Side-chain edits in an antibody against a bacterial PC4 domain protein

The target is a bacterial protein containing a transcriptional coactivator p15 (PC4) C-terminal domain, modeled with this sequence: MSQPAIKFRDGCLQVVVWRNTSTEGKTYYTVNPQRSYKTGDDTWKESDSLNGDDLLPMAELLREAYRWIREQKKADAMGRKEADQVTAK

The starting binder is an antibody Fv: VH: QVQLQQWGAGLLKPSETLSLTCAVYGGFSSSYDDSWIRQPPGKGLEWIGEIFQAGNTNYNPSLKSRVTMSVDTSKNQFSLKVSSVTAADTAVYFCARESPGDFPSMVWGKGTTVTVSS VL: QSVLTQPPSASGTPGQRVSISCSGSSSNIGSKSVWWYQQLPGTAPKLLIFFNDKRPSGVPDRFSGSKSGTSASLAISGLRSEDEADYYCAAFEGYSRWFVFGTGTKVTVL

The site lies mostly on the target's strands, with a loop and a helix alongside. It offers positive charges at Lys7 and Arg9, a nonpolar stretch from Pro4 to Ile6, and aromatic rings at Trp18, Trp44 and Trp68. Numbering is sequential along each chain shown. The structures are computed, so every effect on binding is a prediction rather than a measurement. Each design is built on and compared with the baseline, the best design so far.

Does light-chain F51K/R97N strengthen or weaken the complex? Light-chain Phe51 rests on target Gly11, and light-chain Arg97 grazes target Trp68. The pair is predicted to weaken it, and the starting design remains the baseline. No reliable pose emerges. Lysine may cover the glycine loop less well than a flat ring, but the effects of the two edits cannot be separated.

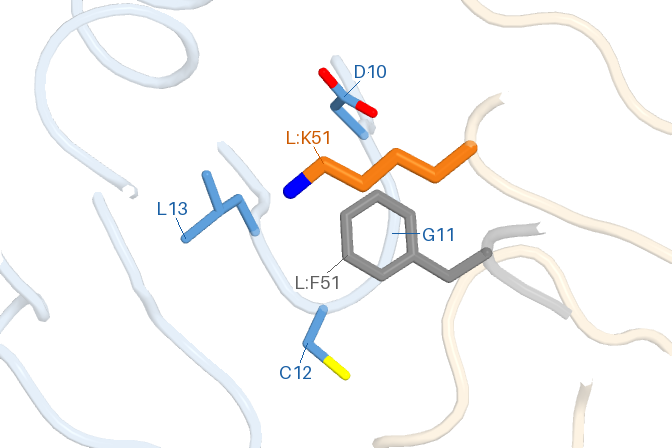
Light-chain F51K is shown near target Asp10, Gly11 and Cys12, with the old side chain gray, the new one orange and target residues blue. Throughout, dashed lines are the polar contacts of just the one model drawn; a bond that most other predictions lack is treated as absent in the text.

Should we expect a boost from heavy-chain P100D, which replaces a CDR-H3 proline that brushes target Glu46? No, expect binding to decline. The antibody's placement becomes uncertain, but a plausible cause is repulsion between the new aspartate and that glutamate.

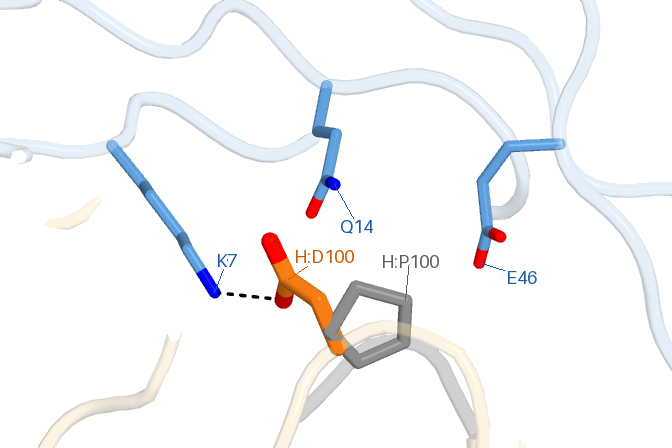
Heavy-chain P100D is shown with target Lys7, Gln14 and Glu46.

Would heavy-chain A54S with light-chain S96T be worth keeping? Heavy-chain Ala54 hydrogen-bonds backbone to backbone with target Pro4 and nestles against target Ala5 and Arg19, while light-chain Ser96 touches target Phe8. No, predicted binding declines sharply, with no dependable pose. Both edits add bulk at existing contacts, so crowding at either could be responsible.

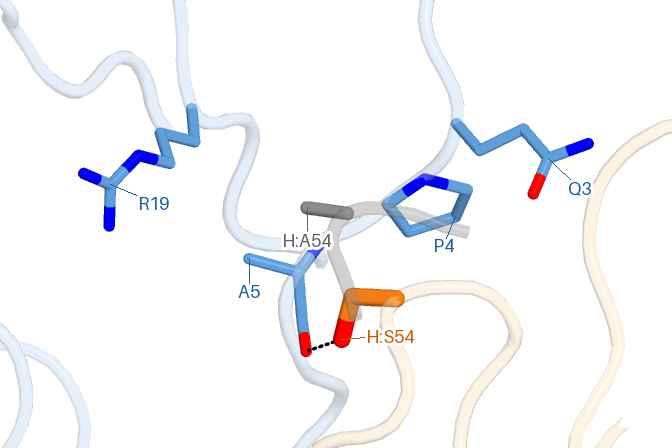
Heavy-chain A54S is shown with target Gln3, Pro4, Ala5 and Arg19.

Would light-chain Y95R disrupt binding, given that this CDR-L3 tyrosine lies against Glu64 on the target's helix? No, modeled binding looks undisturbed, though with no gain the tyrosine stays. The arginine sits near the like charge of target Arg67, and light-chain Arg97 gains contact with target Phe8. These effects may cancel, or the position may contribute little.

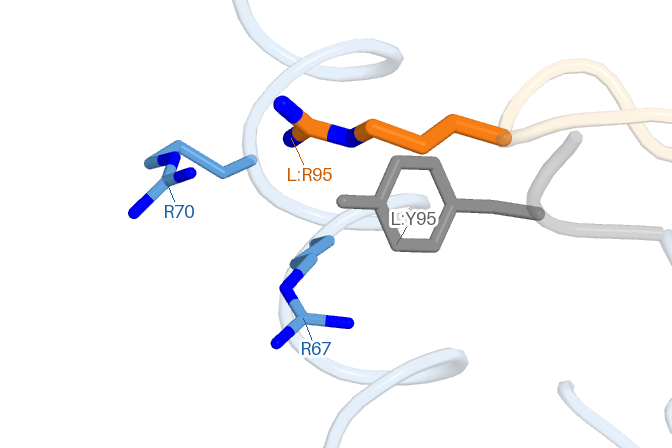
Light-chain Y95R is shown with target Arg67 and Arg70, with the old binder laid onto the new pose.

Does heavy-chain D102S, at a CDR-H3 aspartate with no lasting target contact, improve or worsen binding? It improves predicted binding, and this design becomes the baseline. The serine has no steady partner either, though heavy-chain Ala54 now reaches target Gln3. The contacts do not clearly explain the gain; shedding the charge may make the loop cheaper to bury.

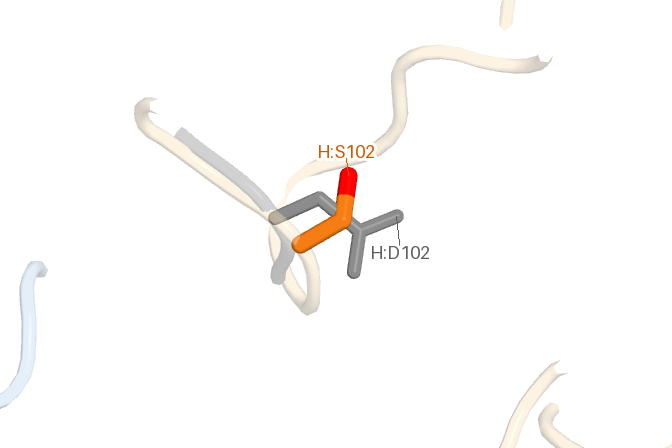
Heavy-chain D102S is shown with no target residue close enough to draw.

Does light-chain Y95K, which takes the ring off target Glu64, strengthen or weaken the complex? It is predicted to do neither and is not kept. The lysine finds no stable contact. Light-chain Lys32 gains a salt bridge to target Glu64 and light-chain Ser57 a hydrogen bond to target Asp42, while light-chain contacts with target Gly11 and Cys12 are lost. With arginine also tolerated, the tyrosine appears dispensable.

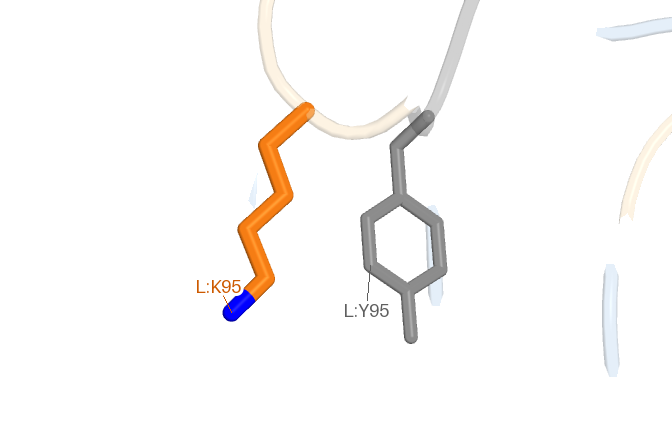
Light-chain Y95K is shown with the old binder laid onto the new pose and no target residue near enough to draw.

Should we expect a boost from heavy-chain F103Y, which adds a hydroxyl to a ring seated on target Ser36 and Trp44? No, expect a decline. The tyrosine keeps target Ser36 and hydrogen-bonds to the backbone of target Gly11, but leaves the tryptophan. Heavy-chain Asn56 also loses a hydrogen bond to target Arg19. The new polar contact probably fails to repay the lost aromatic packing.

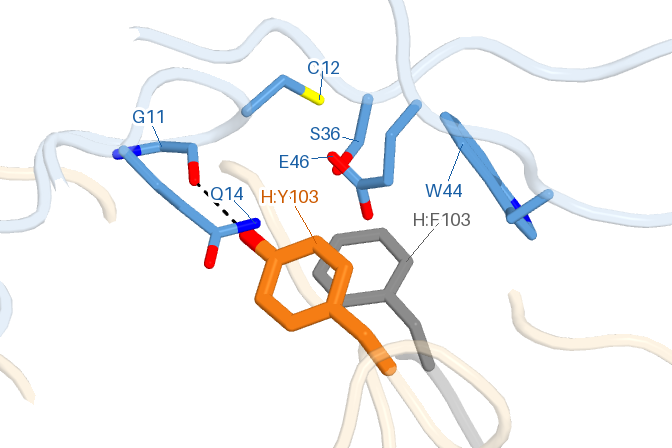
Heavy-chain F103Y is shown with target Gly11, Ser36 and Trp44.

Would heavy-chain A54H be worth keeping, where the alanine touches target Gln3 and Ala5 and pairs with the backbone of target Pro4? No, computed binding falls steeply. The complex cannot be placed with confidence, but a ring is probably too large where the backbones approach so closely.

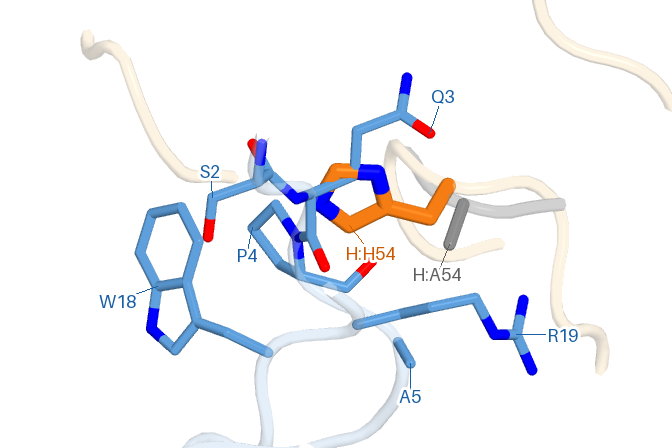
Heavy-chain A54H is laid onto the earlier pose beside target Gln3, Pro4, Ala5 and Arg19.

Would heavy-chain S31G, which removes a CDR-H1 side chain resting on target Trp18, disrupt binding? Yes, severe disruption is predicted, and no trustworthy pose results. Glycine gives up the side-chain contact and makes a backbone more flexible, and either could matter.

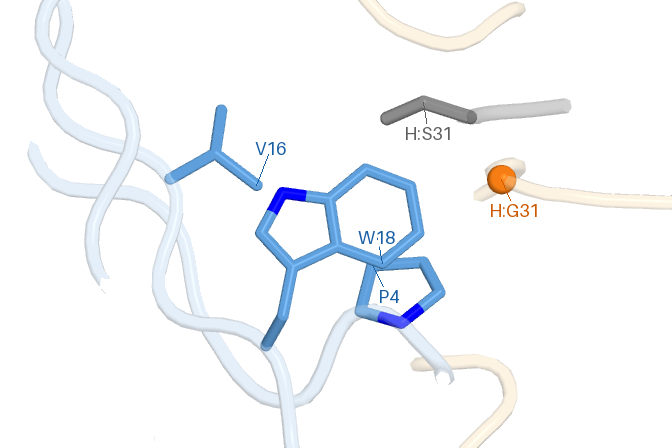
Heavy-chain S31G is shown with target Pro4, Val16 and Trp18.

Does light-chain F50D, at a framework phenylalanine pressed against target Trp44, improve or worsen binding? It greatly worsens modeled binding and leaves the pose unresolved. A short, charged side chain that prefers water is likely a poor cover for the tryptophan's broad ring.

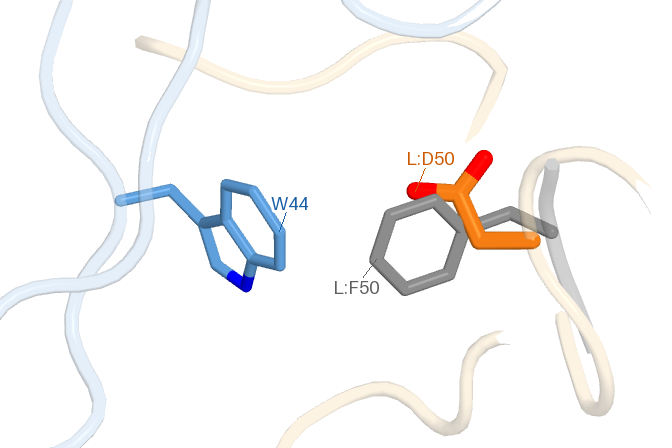
Light-chain F50D is laid onto the earlier pose beside target Trp44.

Does heavy-chain N56S strengthen or weaken the complex? This CDR-H2 asparagine contacts target Ala5 and Trp68 and hydrogen-bonds to target Arg19. The edit is predicted to weaken the complex greatly, with no clear pose. Serine is still polar, but may be too short to span the strands and the helix.

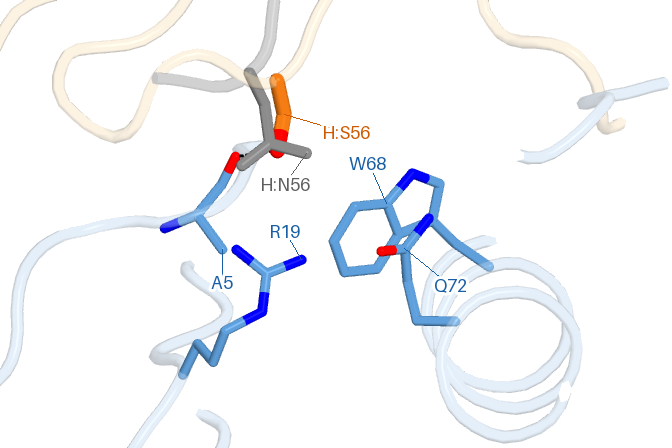
Heavy-chain N56S is shown with target Ala5, Arg19, Trp68 and Gln72.

Should we expect a boost from heavy-chain F52D, which puts an acid where a ring lies across target Ala5, Ile6 and Lys7? No, expect a large decline. There is no reliable pose to inspect, but any attraction to the lysine seems unable to replace broad packing along the strand.

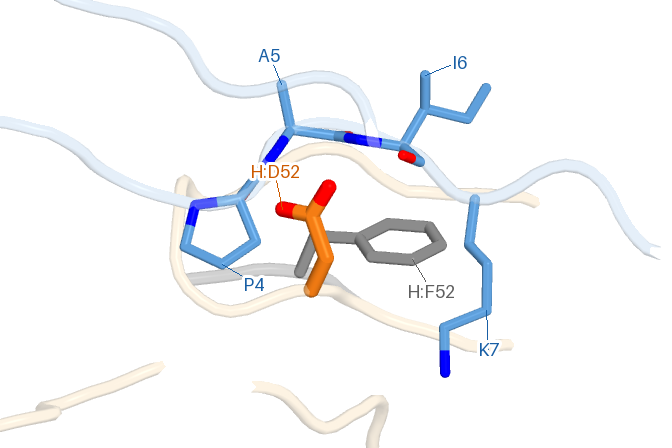
Heavy-chain F52D is laid onto the earlier pose beside target Ala5, Ile6 and Lys7.

Would heavy-chain P104L, at a proline leaning on target Trp44, be worth keeping? No, predicted binding declines. Leucine still meets the tryptophan, and the backbone of heavy-chain Gly101 gains a hydrogen bond to target Gln14. However, heavy-chain Ala54, Pro100 and Phe103 lose their packing against target Gln3, Glu46 and Ser36, respectively. Proline's rigidity may hold CDR-H3 in a shape that serves the wider interface.

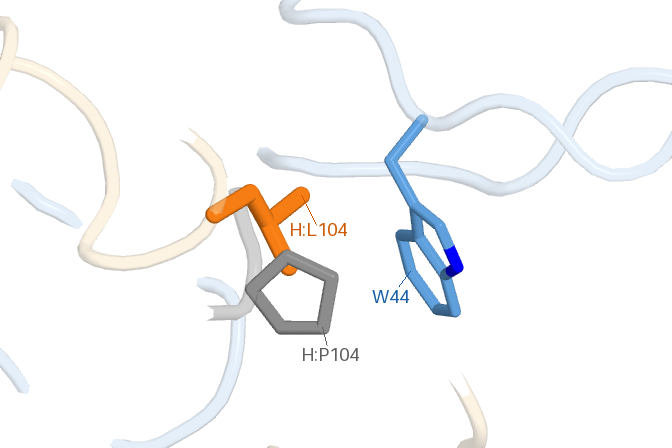
Heavy-chain P104L is shown with target Trp44.

Would light-chain K32W, at a CDR-L1 lysine that only skims target Arg9, disrupt binding? Yes, modeled binding is badly disrupted and the pose becomes uncertain. So faint a contact does not explain the loss; perhaps a rigid tryptophan cannot fit where a flexible lysine can.

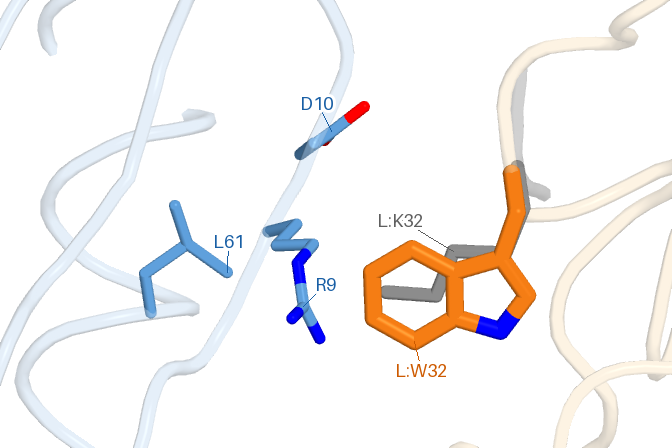
Light-chain K32W is laid onto the earlier pose beside target Arg9, Asp10 and Leu61.

Does heavy-chain D33S, at an aspartate that forms salt bridges with target Lys7 and Arg9, improve or worsen binding? It improves predicted binding and joins heavy-chain D102S in the baseline. The serine hydrogen-bonds to target Arg9, while target Lys7 gains a salt bridge with heavy-chain Glu98 and a hydrogen bond with heavy-chain Ser31. That serine trades target Trp18 for Pro4, and CDR-H3 loses packing against target Ser36 and Glu46. The aspartate may cost more to bury than it returns when a nearby acid can serve the lysine.

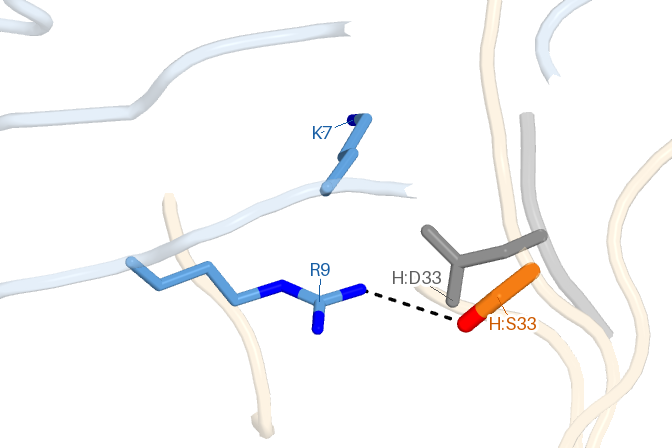
Heavy-chain D33S is shown with target Lys7 and Arg9.

Does heavy-chain P100I with light-chain R97N strengthen or weaken the complex? In this baseline the proline just reaches target Trp44, and the arginine grazes target Trp68. The pair is predicted to weaken it and is dropped. The pose shifts, setting the isoleucine against target Pro4, Lys7 and Val16, while the asparagine touches target Phe8 and hydrogen-bonds to the backbone of target Lys7. Contacts form with target Gly11, Trp44 and Glu46, but heavy-chain Ser31 and Ser33 lose their hydrogen bonds to target Lys7 and Arg9. The exchange may be unfavorable overall, though neither edit can be singled out.

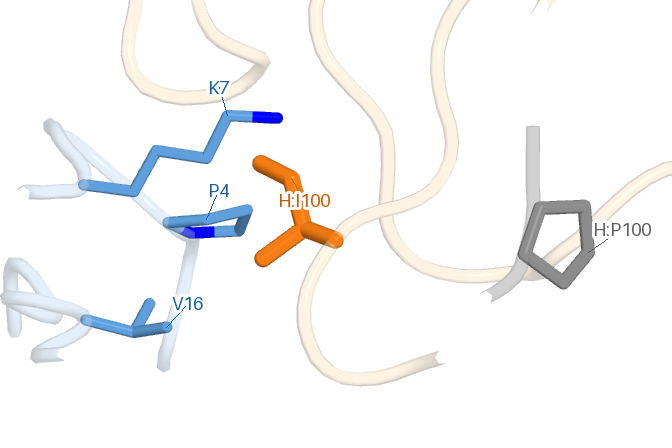
Heavy-chain P100I is shown with target Pro4, Lys7 and Val16, with the old binder laid onto the new pose.

Should we expect a boost from heavy-chain P100I with light-chain F92E? The proline lightly touches target Trp44, and the phenylalanine lies against target Arg9. Yes, a boost is predicted, and both edits enter the baseline. In a shifted pose, the isoleucine sits on target Pro4 and Lys7, and the glutamate only brushes that lysine. Heavy-chain Glu50 gains a salt bridge to target Lys7, while heavy-chain Ser102 touches target Glu46 and hydrogen-bonds through its backbone to target Arg9. The same CDR-H1 hydrogen bonds disappear as before, so their loss alone does not decide the outcome. The new pose may satisfy the basic residues better, but the credit belongs to the pair.

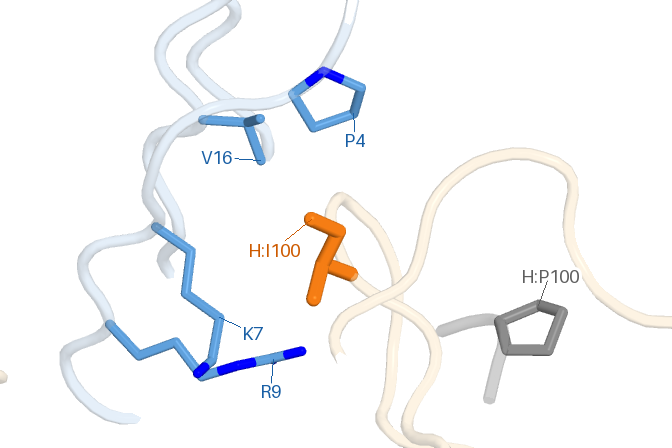
Heavy-chain P100I is shown with target Pro4, Lys7, Arg9 and Val16, with the old binder laid onto the new pose.

Would heavy-chain A54N be worth keeping, where the alanine fits among target Gln3, Ala5 and Arg19 and bonds to the backbone of target Pro4? No, computed binding drops sharply. The asparagine keeps that bond and touches target Gln3, Pro4 and Ala5, but heavy-chain Gln53 loses its own backbone bond to target Pro4. Heavy-chain Asn56 exchanges its packing against target Ala5 and Trp68 for a hydrogen bond to that alanine's backbone. The larger side chain probably pushes its neighbors out of position.

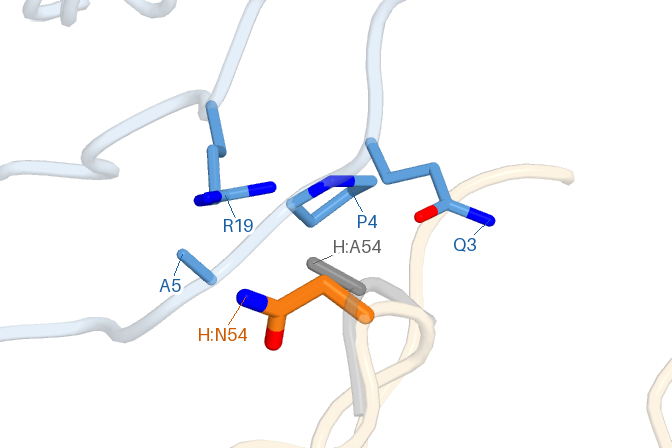
Heavy-chain A54N is shown with target Gln3, Pro4, Ala5 and Arg19.

The best design overall carries heavy-chain D33S/P100I/D102S and light-chain F92E. It is predicted to bind far better than the start, and its interface is modeled with confidence. Its sequence is: VH: QVQLQQWGAGLLKPSETLSLTCAVYGGFSSSYSDSWIRQPPGKGLEWIGEIFQAGNTNYNPSLKSRVTMSVDTSKNQFSLKVSSVTAADTAVYFCARESIGSFPSMVWGKGTTVTVSS VL: QSVLTQPPSASGTPGQRVSISCSGSSSNIGSKSVWWYQQLPGTAPKLLIFFNDKRPSGVPDRFSGSKSGTSASLAISGLRSEDEADYYCAAEEGYSRWFVFGTGTKVTVL

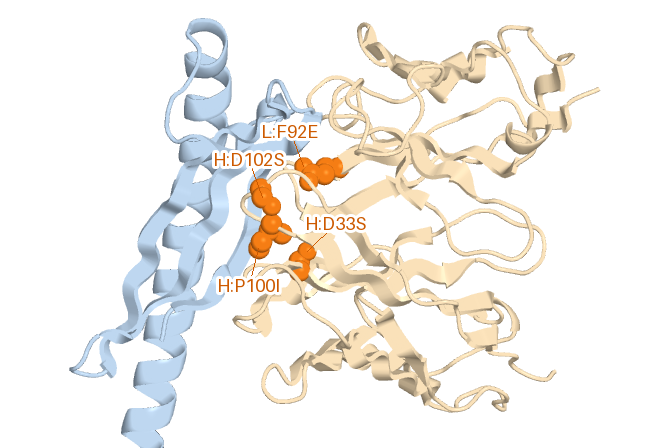
The whole final complex is shown with the target pale blue, the binder pale orange and side chains that differ from the start as orange spheres.

The predictions favor a CDR-H2 that lies close along the target strand from Pro4 to Lys7. Heavy-chain Phe52 supplies a broad ring, Gln53 and Ala54 supply backbone hydrogen bonds, and Asn56 reaches the target's helix. Heavy-chain position 54 does best as alanine, with histidine and asparagine both far worse.

Around target Lys7 and Arg9, the predictions favor selective placement of acids. Heavy-chain Glu50 and Glu98 form the salt bridges, while heavy-chain positions 33 and 102 do better as serine than as aspartate. Nonpolar heavy-chain Ile100 is favored in combination with light-chain Glu92. Target Trp44 is best served by the rings of heavy-chain Phe103 and light-chain Phe50, with heavy-chain Pro104 probably shaping the loop, and light-chain Phe51 covers target Gly11 and Cys12.

Light-chain position 95 tolerates arginine or lysine without predicted benefit. The predictions argue against aspartate at heavy-chain positions 52 and 100 or light-chain position 50, a hydroxyl on heavy-chain Phe103, tryptophan at light-chain position 32, and trimming heavy-chain Ser31 or Asn56.